Researcher: The target is bS6, a protein of the bacterial small ribosomal subunit.

Target sequence: MRRYETIFIVRPNIAEDEIEAITGKATATIEGDGGIIFRINNWGLKKLAYLIKKESQGYYVYVDYAGVPASVAEIERIFRIDDRVLKYLTVKLSDSCDPEKVKEQLANAEPEAVPDDENIEDEESETANEE

Starting binder, a minibinder: SLIDKVERIIRILKEVLKSPDKVEKGLSSNQRHALRAVIMAISSDEEIEKYGDKLQEFLNEFNTSKDVEEKKRLLKKMLKLFKKIREILRKREQ

Structure prediction before any mutation:
């Protein structure tokens, strides 16, 4: 299995249980193909750099998993046809993944993920108003 | 702003390129998240969205390559695209 991370953006007015349902479809697809979900992080509501489907904000969900390319293709197809999903991107981290080692590393790892911190994607605290 | 985020990515890529050890180790988690966020923003902009697909491909190849020279080449390709995007964004603000 390969290691992937997928982030997808949901419309800002979608209830949390609907967001969980969208996430659940994706994780069920991955697990149904023998994949393993390592992490699901709700990074929350963020301002978008450009309007996407007339939205200026979106709710970000991050999924870190082991899976097969067919699973990635299917979850992206599901996102593509769902009007509640504004955008998605999948990054491949490795061609080969030992899920047992990844679980062990994550269990012992320091939190490296920056939260939805302004320093990574948001410049509102230091920049002149951009919009 | 997007242009400020692109400037940050350019600085990150240049810094990684200065050290063969950093090229071999790859991007840190923070660097990867920053790069991904900017690629997503680029892919949402009608003028530059085609560069987003190329950047995603280069990033995937960079992450999975075992060859330091190939990793270095991929970083240089990404850097070149980000500089081109920066110029497009600079003209837009004029």
């Amino acid at each position: 299995m390969r290691r992937y991370e997928t982030i997808f953006i949901v419309r800002p007015n979608i209830a949390e249980d609907e967001i969980e349902a969208i996430t659940g479809k994706a994780t069920a697809t991955i697990e149904g193909d023998g994949g393993i979900i390592f992490r699901i992080n709700n990074w929350g509501l963020k301002k978008l750099a450009y309007l996407i489907k007339k939205e200026s904000q979106g709710y970000y969900v991050y999924v870190d998993y082991a899976g097969v390319p067919a699973s990635v293709a299917e979850i992206e197809r599901i996102f593509r046809i769902d009007d509640r999903v504004l955008k998605y991107l999948t990054v491949k981290l490795s061609d080969s993944c030992d899920p047992e080692k990844v679980k062990e590393q994550l269990a012992n790892a320091e939190p490296e993920a920056v939260p939805d911190d302004e320093n990574i994607e948001d410049e509102e605290s230091e920049t002149a108003n951009e919009e | 702003s997007l242009i400020d985020k692109v400037e940050r990515i350019i600085r990150i890529l240049k810094e990684v390129l200065k050290s063969p050890d950093k090229v071999e180790k790859g991007l840190s988690s923070n660097q990867r998240h920053a790069l991904r966020a900017v690629i997503m923003a680029i892919s949402s902009d009608e003028e530059i969205e085609k560069y987003g697909d190329k950047l995603q491909e280069f990033l995937n190849e960079f992450n999975t390559s075992k060859d330091v020279e190939e990793k270095k080449r991929l970083l240089k390709k990404m850097l070149k695209l980000f500089k081109k995007i920066r110029e497009i964004l600079r003209k837009r603000e004029q």

Where does it sit?

Modeller: Its third and fourth helices lie across the target's strands, around Ile7, Trp43, Leu89 and Val91, beside a target loop carrying Tyr50. Every structure and outcome here is a computed prediction, not a laboratory measurement.

Researcher: With the starting binder as parent, what do its changes Asp4 to Phe and Arg32 to Gln do to engagement?

Modeller: Probably far weaker engagement, with no reliable pose. Asp4 has no steady partner, but Arg32 pairs with target Glu5. Neutral glutamine cannot make that salt bridge, a plausible cause.

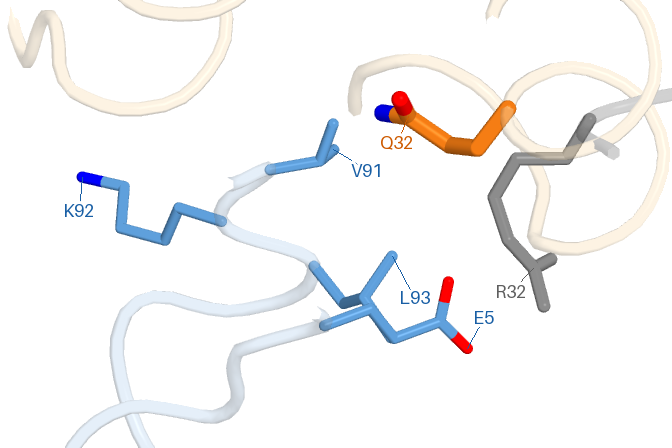
Arg32 to Gln near target Glu5 and Leu93, with the old side chain gray, the new orange and target residues blue. Throughout, dashed lines are the polar contacts of just the one model drawn; only those that persist from model to model count as bonds in the text.

Researcher: Which way does affinity move with Asp4 to Arg, Arg8 to Lys, Ser44 to Glu and Asn60 to Ser?

Modeller: Sharply downward, in prediction. Arg4 gains a salt bridge to target Glu124, but Lys8 and Ser60 lose backbone hydrogen bonds to target Ile120 and Lys92. Glu44 still meets target Ile52, perhaps an awkward neighbour for a charge.

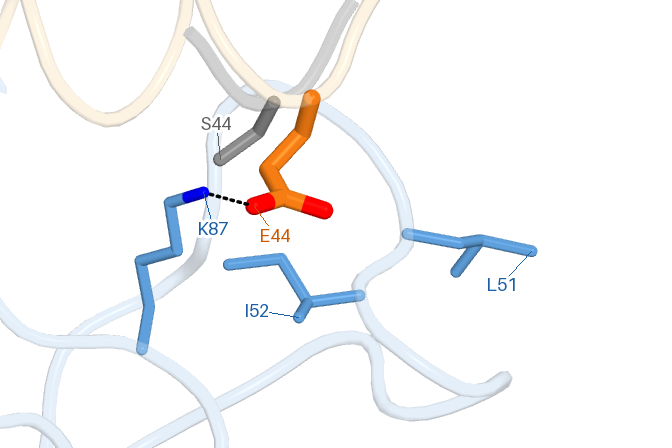
Ser44 to Glu near target Ile52 and Lys87.

Researcher: How does Ala37 to Leu with Ala41 to Met rank?

Modeller: Predicted far below the parent. Leu37 reaches target Tyr60, and Met41 settles against target Ala49 and Tyr50. The pose moves, though, suggesting the added bulk doesn't fit.

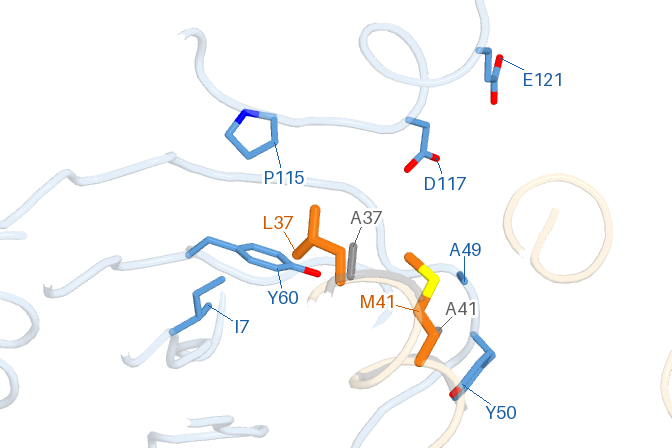
Ala37 to Leu and Ala41 to Met near target Ala49, Tyr50 and Tyr60.

Researcher: What follows from Thr64 to His and Arg92 to Val?

Modeller: Probably much weaker engagement, and the placement becomes uncertain. In the parent, Thr64 rests on target Lys92, Ser94 and Asp95, while binder Arg92 hydrogen-bonds to target Tyr50. Valine cannot make that bond, and histidine may be too large.

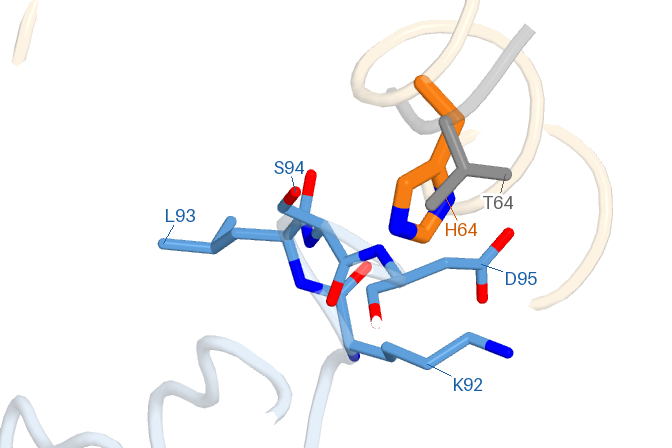
Thr64 to His near target Lys92, Ser94 and Asp95.

Researcher: Where does affinity go with Arg8 to Ser and Ala37 to Glu?

Modeller: It is predicted to stay about put, so the parent stands. Ser8 gives up the bond to target Ile120, while Glu37 gains one to target Tyr60. These may offset each other, or both matter little.

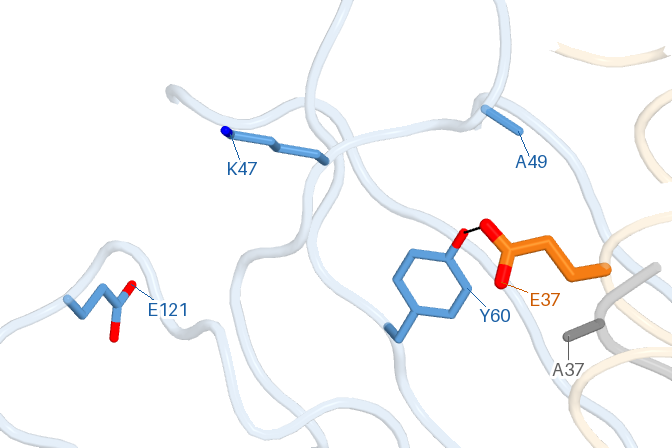
Ala37 to Glu near target Tyr60.

Researcher: How would you rank Asp4 to Arg with Asp45 to Phe?

Modeller: Above the parent in predicted binding, so both changes carry forward. Arg4 now touches Glu124 in the target's acidic tail. Loop residue Phe45 trades aspartate's hydrogen bond with target Tyr50 for aromatic packing, which may suit that ring. Binder Arg36 also loses its salt bridge to target Glu5, apparently an affordable loss.

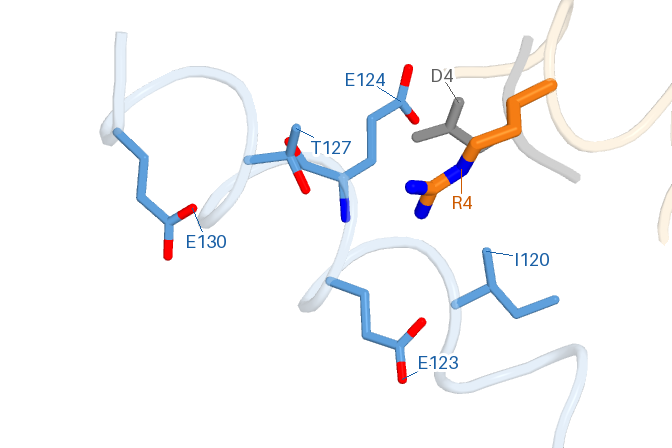
Asp4 to Arg near target Glu123 and Glu124.

Researcher: On that parent, predict Arg8 to Glu, His33 to Trp, Ile39 to Gly and Phe45 to Ile.

Modeller: Probably far weaker engagement, without a dependable pose. The parent's His33 lies against target Trp43 and Tyr62, where tryptophan may crowd. Glycine removes the side chain covering target Leu89 and can loosen a helix, while Ile45 lacks a ring for target Tyr50.

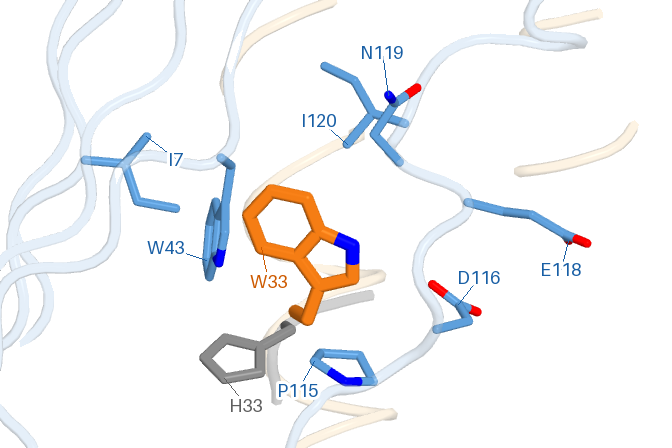
His33 to Trp near target Trp43 and Pro115.

Researcher: Which direction does affinity take with Ser43 to Asp and Ser44 to Trp?

Modeller: Steeply downward, as modelled. Asp43 replaces a backbone hydrogen bond to target Lys87 with a salt bridge. Trp44 keeps target Tyr50, adds Ile52 and bonds to the Leu51 backbone. These attractive contacts don't explain the drop.

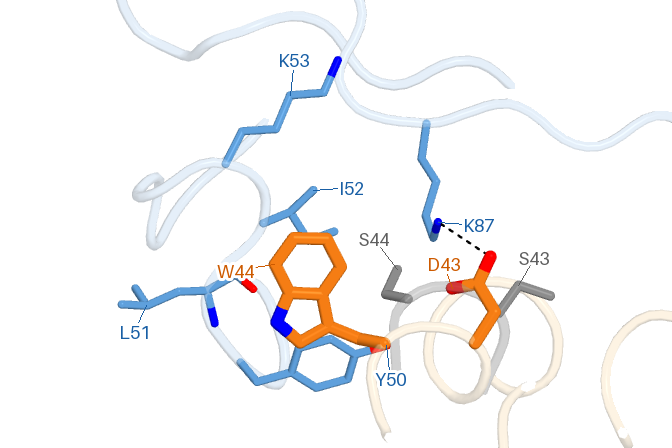
Ser43 to Asp and Ser44 to Trp near target Tyr50, Ile52 and Lys87.

Researcher: Where do His33 to Tyr, Arg36 to His, Ala41 to Leu and Asn63 to Gln rank?

Modeller: Far below the parent in prediction, with no trustworthy pose. The parent's Arg36 stretches across target Ile7, Trp43 and Leu89, and Asn63 bonds to the target's Lys92 backbone. Altered reach there, or bulk at binder 33 and 41, could spoil the fit.

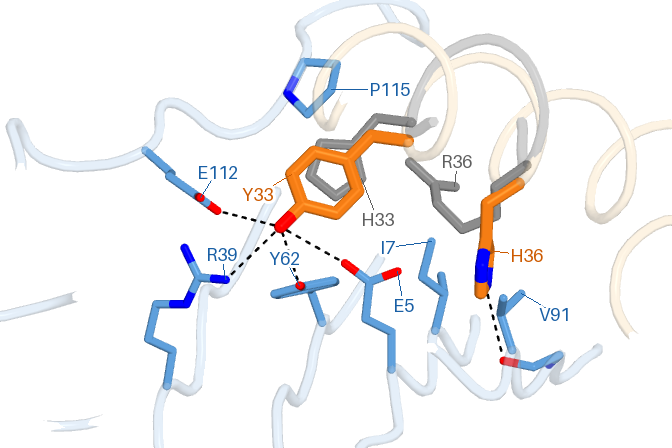
His33 to Tyr and Arg36 to His near target Ile7, Tyr62 and Leu89.

Researcher: What do Arg32 to Glu and Phe45 to Asn mean for engagement?

Modeller: Probably a large loss, with the pose unresolved. The parent's Arg32 forms salt bridges with target Glu5 and Glu112, which would likely repel glutamate. Asn45 also removes the ring lying on target Tyr50.

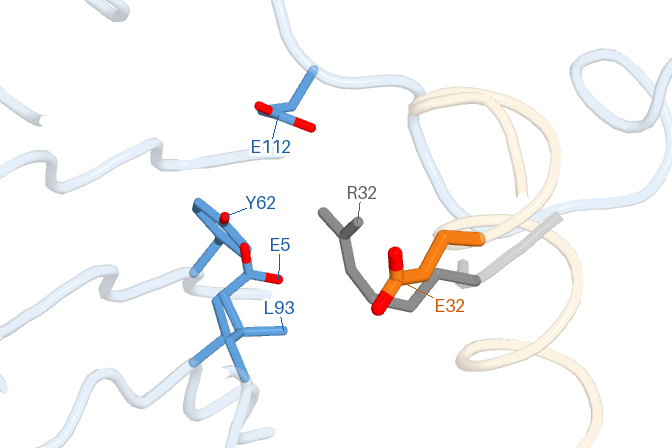
Arg32 to Glu near target Glu5 and Glu112.

Researcher: How does affinity respond to Arg4 to Asn and Met40 to Gln?

Modeller: It is expected to fall steeply. Met40 nestles among target Ile7, Ile9, Lys87, Tyr88 and Leu89, but Gln40 keeps only Leu89. A polar amide probably suits this greasy patch poorly, though Asn4 also loses target Glu124.

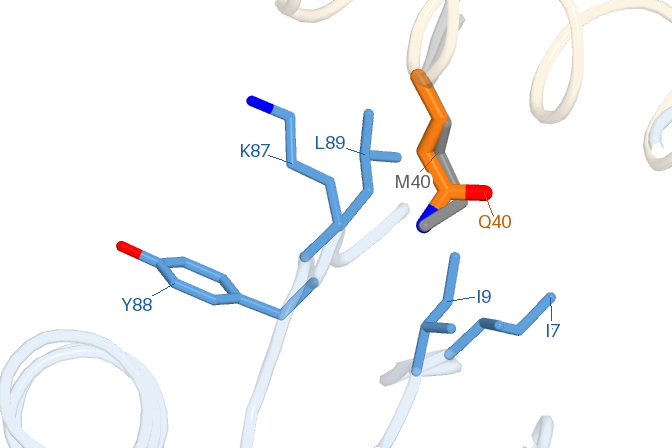
Met40 to Gln near target Ile7, Ile9 and Leu89.

Researcher: Rank His33 to Lys, Arg36 to Met, Ala37 to Val and Ser43 to Gln.

Modeller: Predicted above the parent, and this becomes the new one. In a shifted pose, Met36 covers target Glu5, Ile7, Leu89 and Val91, and Val37 reaches target Tyr60 and Ile120, where alanine had no steady contact. Lys33 stays on target Trp43 and Tyr62, despite losing the Glu112 bond and nearing positive Arg39. Gln43 preserves the backbone bond to target Lys87. Better hydrophobic coverage is a plausible reason, but no single change is isolated.

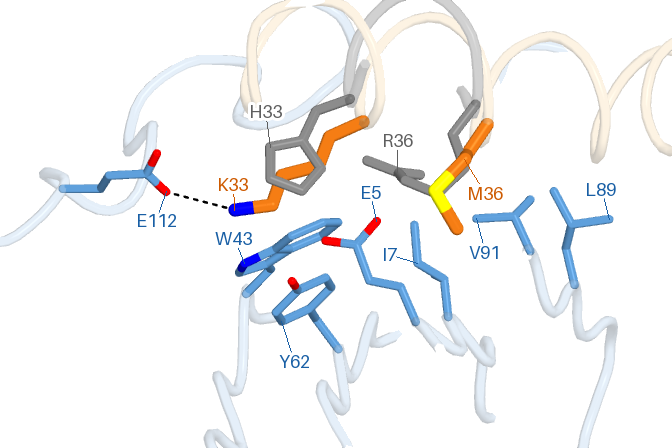
His33 to Lys and Arg36 to Met near target Ile7, Trp43, Tyr62 and Leu89.

Researcher: From there, predict Arg32 to Leu, Val37 to Ile, Ile39 to Arg and Phe45 to Tyr.

Modeller: Probably much weaker engagement, in an altered pose. Leu32 loses the salt bridge to target Glu5, and Ile37 leaves target Tyr60 for Pro115 and Asp117. Binder Arg39 brings charge beside target Leu89, and Tyr45 only grazes target Tyr50.

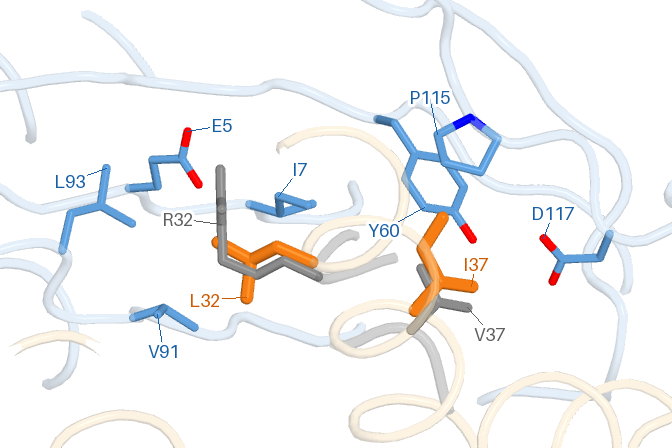
Arg32 to Leu and Val37 to Ile near target Glu5, Tyr60 and Pro115.

Researcher: Which way does affinity go with Ser1 to Gly and Phe45 to Tyr?

Modeller: Essentially nowhere, by prediction, so the parent stays. Binder position 1 has no steady contact either way, and Tyr45 lies on target Tyr50 as phenylalanine does. Tyrosine alone therefore seems unlikely to explain the previous round.

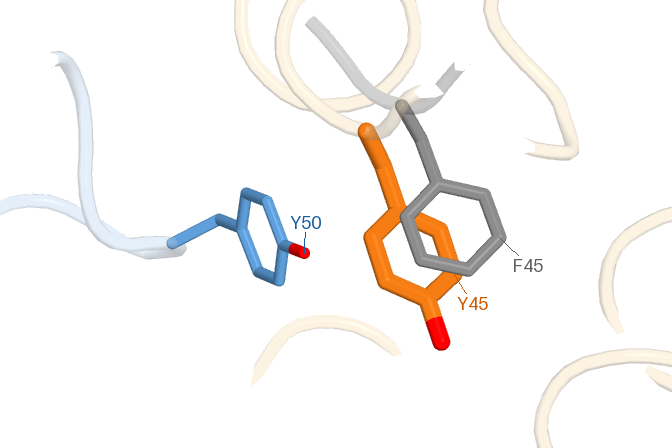
Phe45 to Tyr beside target Tyr50.

Researcher: How do Met36 to Leu and Thr64 to Gln compare with the parent?

Modeller: They are predicted far below it. Leu36 keeps the hydrophobic partners but misses target Glu5, and Gln64 bonds to target Lys92 but leaves Ser94. The binder shifts, pulling Val37 off target Tyr60, so shape may matter as much as greasiness.

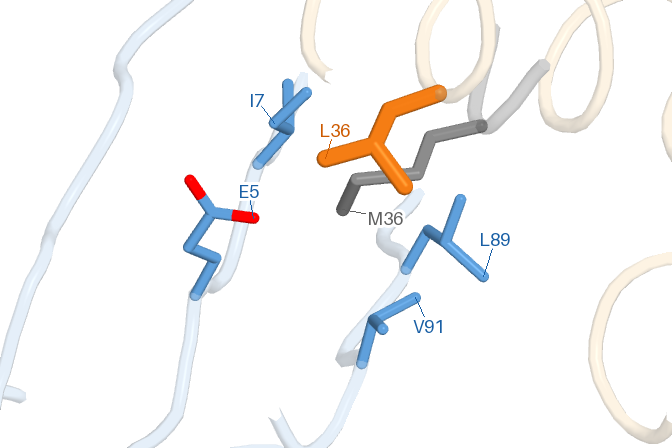
Met36 to Leu near target Glu5, Ile7, Leu89 and Val91.

Researcher: What happens to engagement with Lys5 to Ala, Lys33 to Arg, Met36 to Phe and Ser44 to Asn?

Modeller: It probably weakens greatly. Ala5 loses target Ala49, Arg33 loses target Tyr62, and Asn44 moves from target Tyr50 to Ile52. Phe36 adds target Thr6 and Thr90, but its rigid ring may displace the helix, since Val37 again leaves target Tyr60.

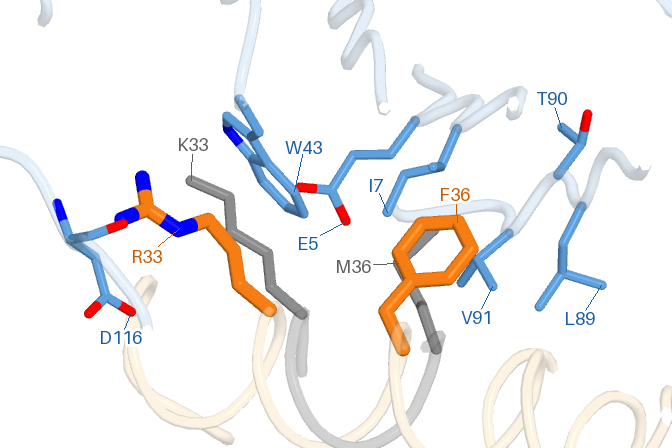
Lys33 to Arg and Met36 to Phe near target Ile7, Trp43 and Val91.

Researcher: Where does affinity head with Arg8 to Glu, Met40 to Gly, Gln43 to Asp and Leu59 to Met?

Modeller: Far downward, in prediction, and the pose changes. Gly40 merely brushes the patch methionine fills, the likeliest cause. Asp43 trades the bond to target Lys87 for contact with Tyr50. Met59 keeps target Val91, and Glu8 has no steady partner.

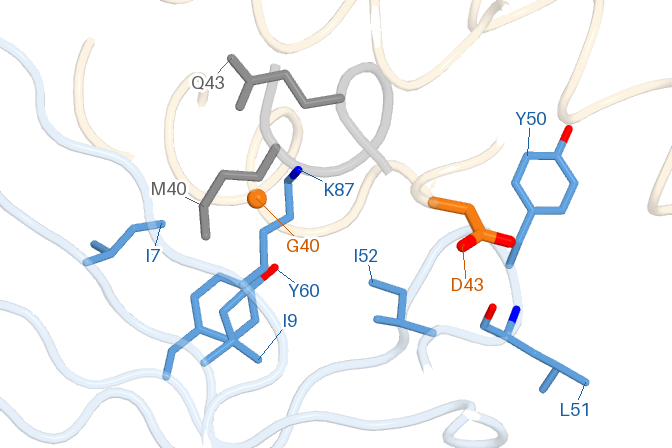
Met40 to Gly and Gln43 to Asp near target Ile7, Ile9, Tyr50 and Lys87.

Researcher: Which design is best overall?

Modeller: The one carrying Arg4, Lys33, Met36, Val37, Gln43 and Phe45. It ranks far above the start in predicted binding, with a confidently modelled interface.

Its sequence: SLIRKVERIIRILKEVLKSPDKVEKGLSSNQRKALMVVIMAIQSFEEIEKYGDKLQEFLNEFNTSKDVEEKKRLLKKMLKLFKKIREILRKREQ

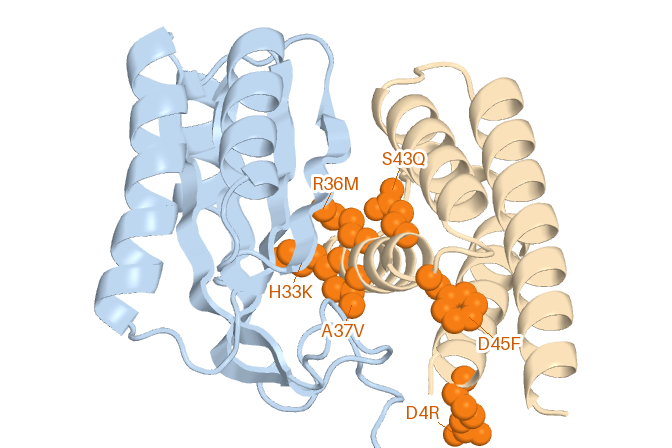
The whole final complex, with the target pale blue, the binder pale orange and side chains differing from the start as orange spheres.

Researcher: What does this target want from a binder?

Modeller: The predictions favor flexible hydrophobic side chains, Met36 and Met40, over target Ile7 and Leu89, flanked by compact Val37 on target Tyr60 and Ile39 on Leu89. They favor positive Arg32 against target Glu5, Lys33 along target Trp43 and Tyr62, and an aromatic ring at binder 45 for target Tyr50. Along the fourth helix, Gln56, Asn60 and Asn63 supply amides that bond to the target's backbone at Thr90 and Lys92.

They disfavor removing the positive charge at binder 32, putting glutamine or glycine at 40 or aspartate at 43, and enlarging 41, 44 or 64. Every round combines changes, so each preference is an inference, and extra contacts alone don't guarantee better predicted binding.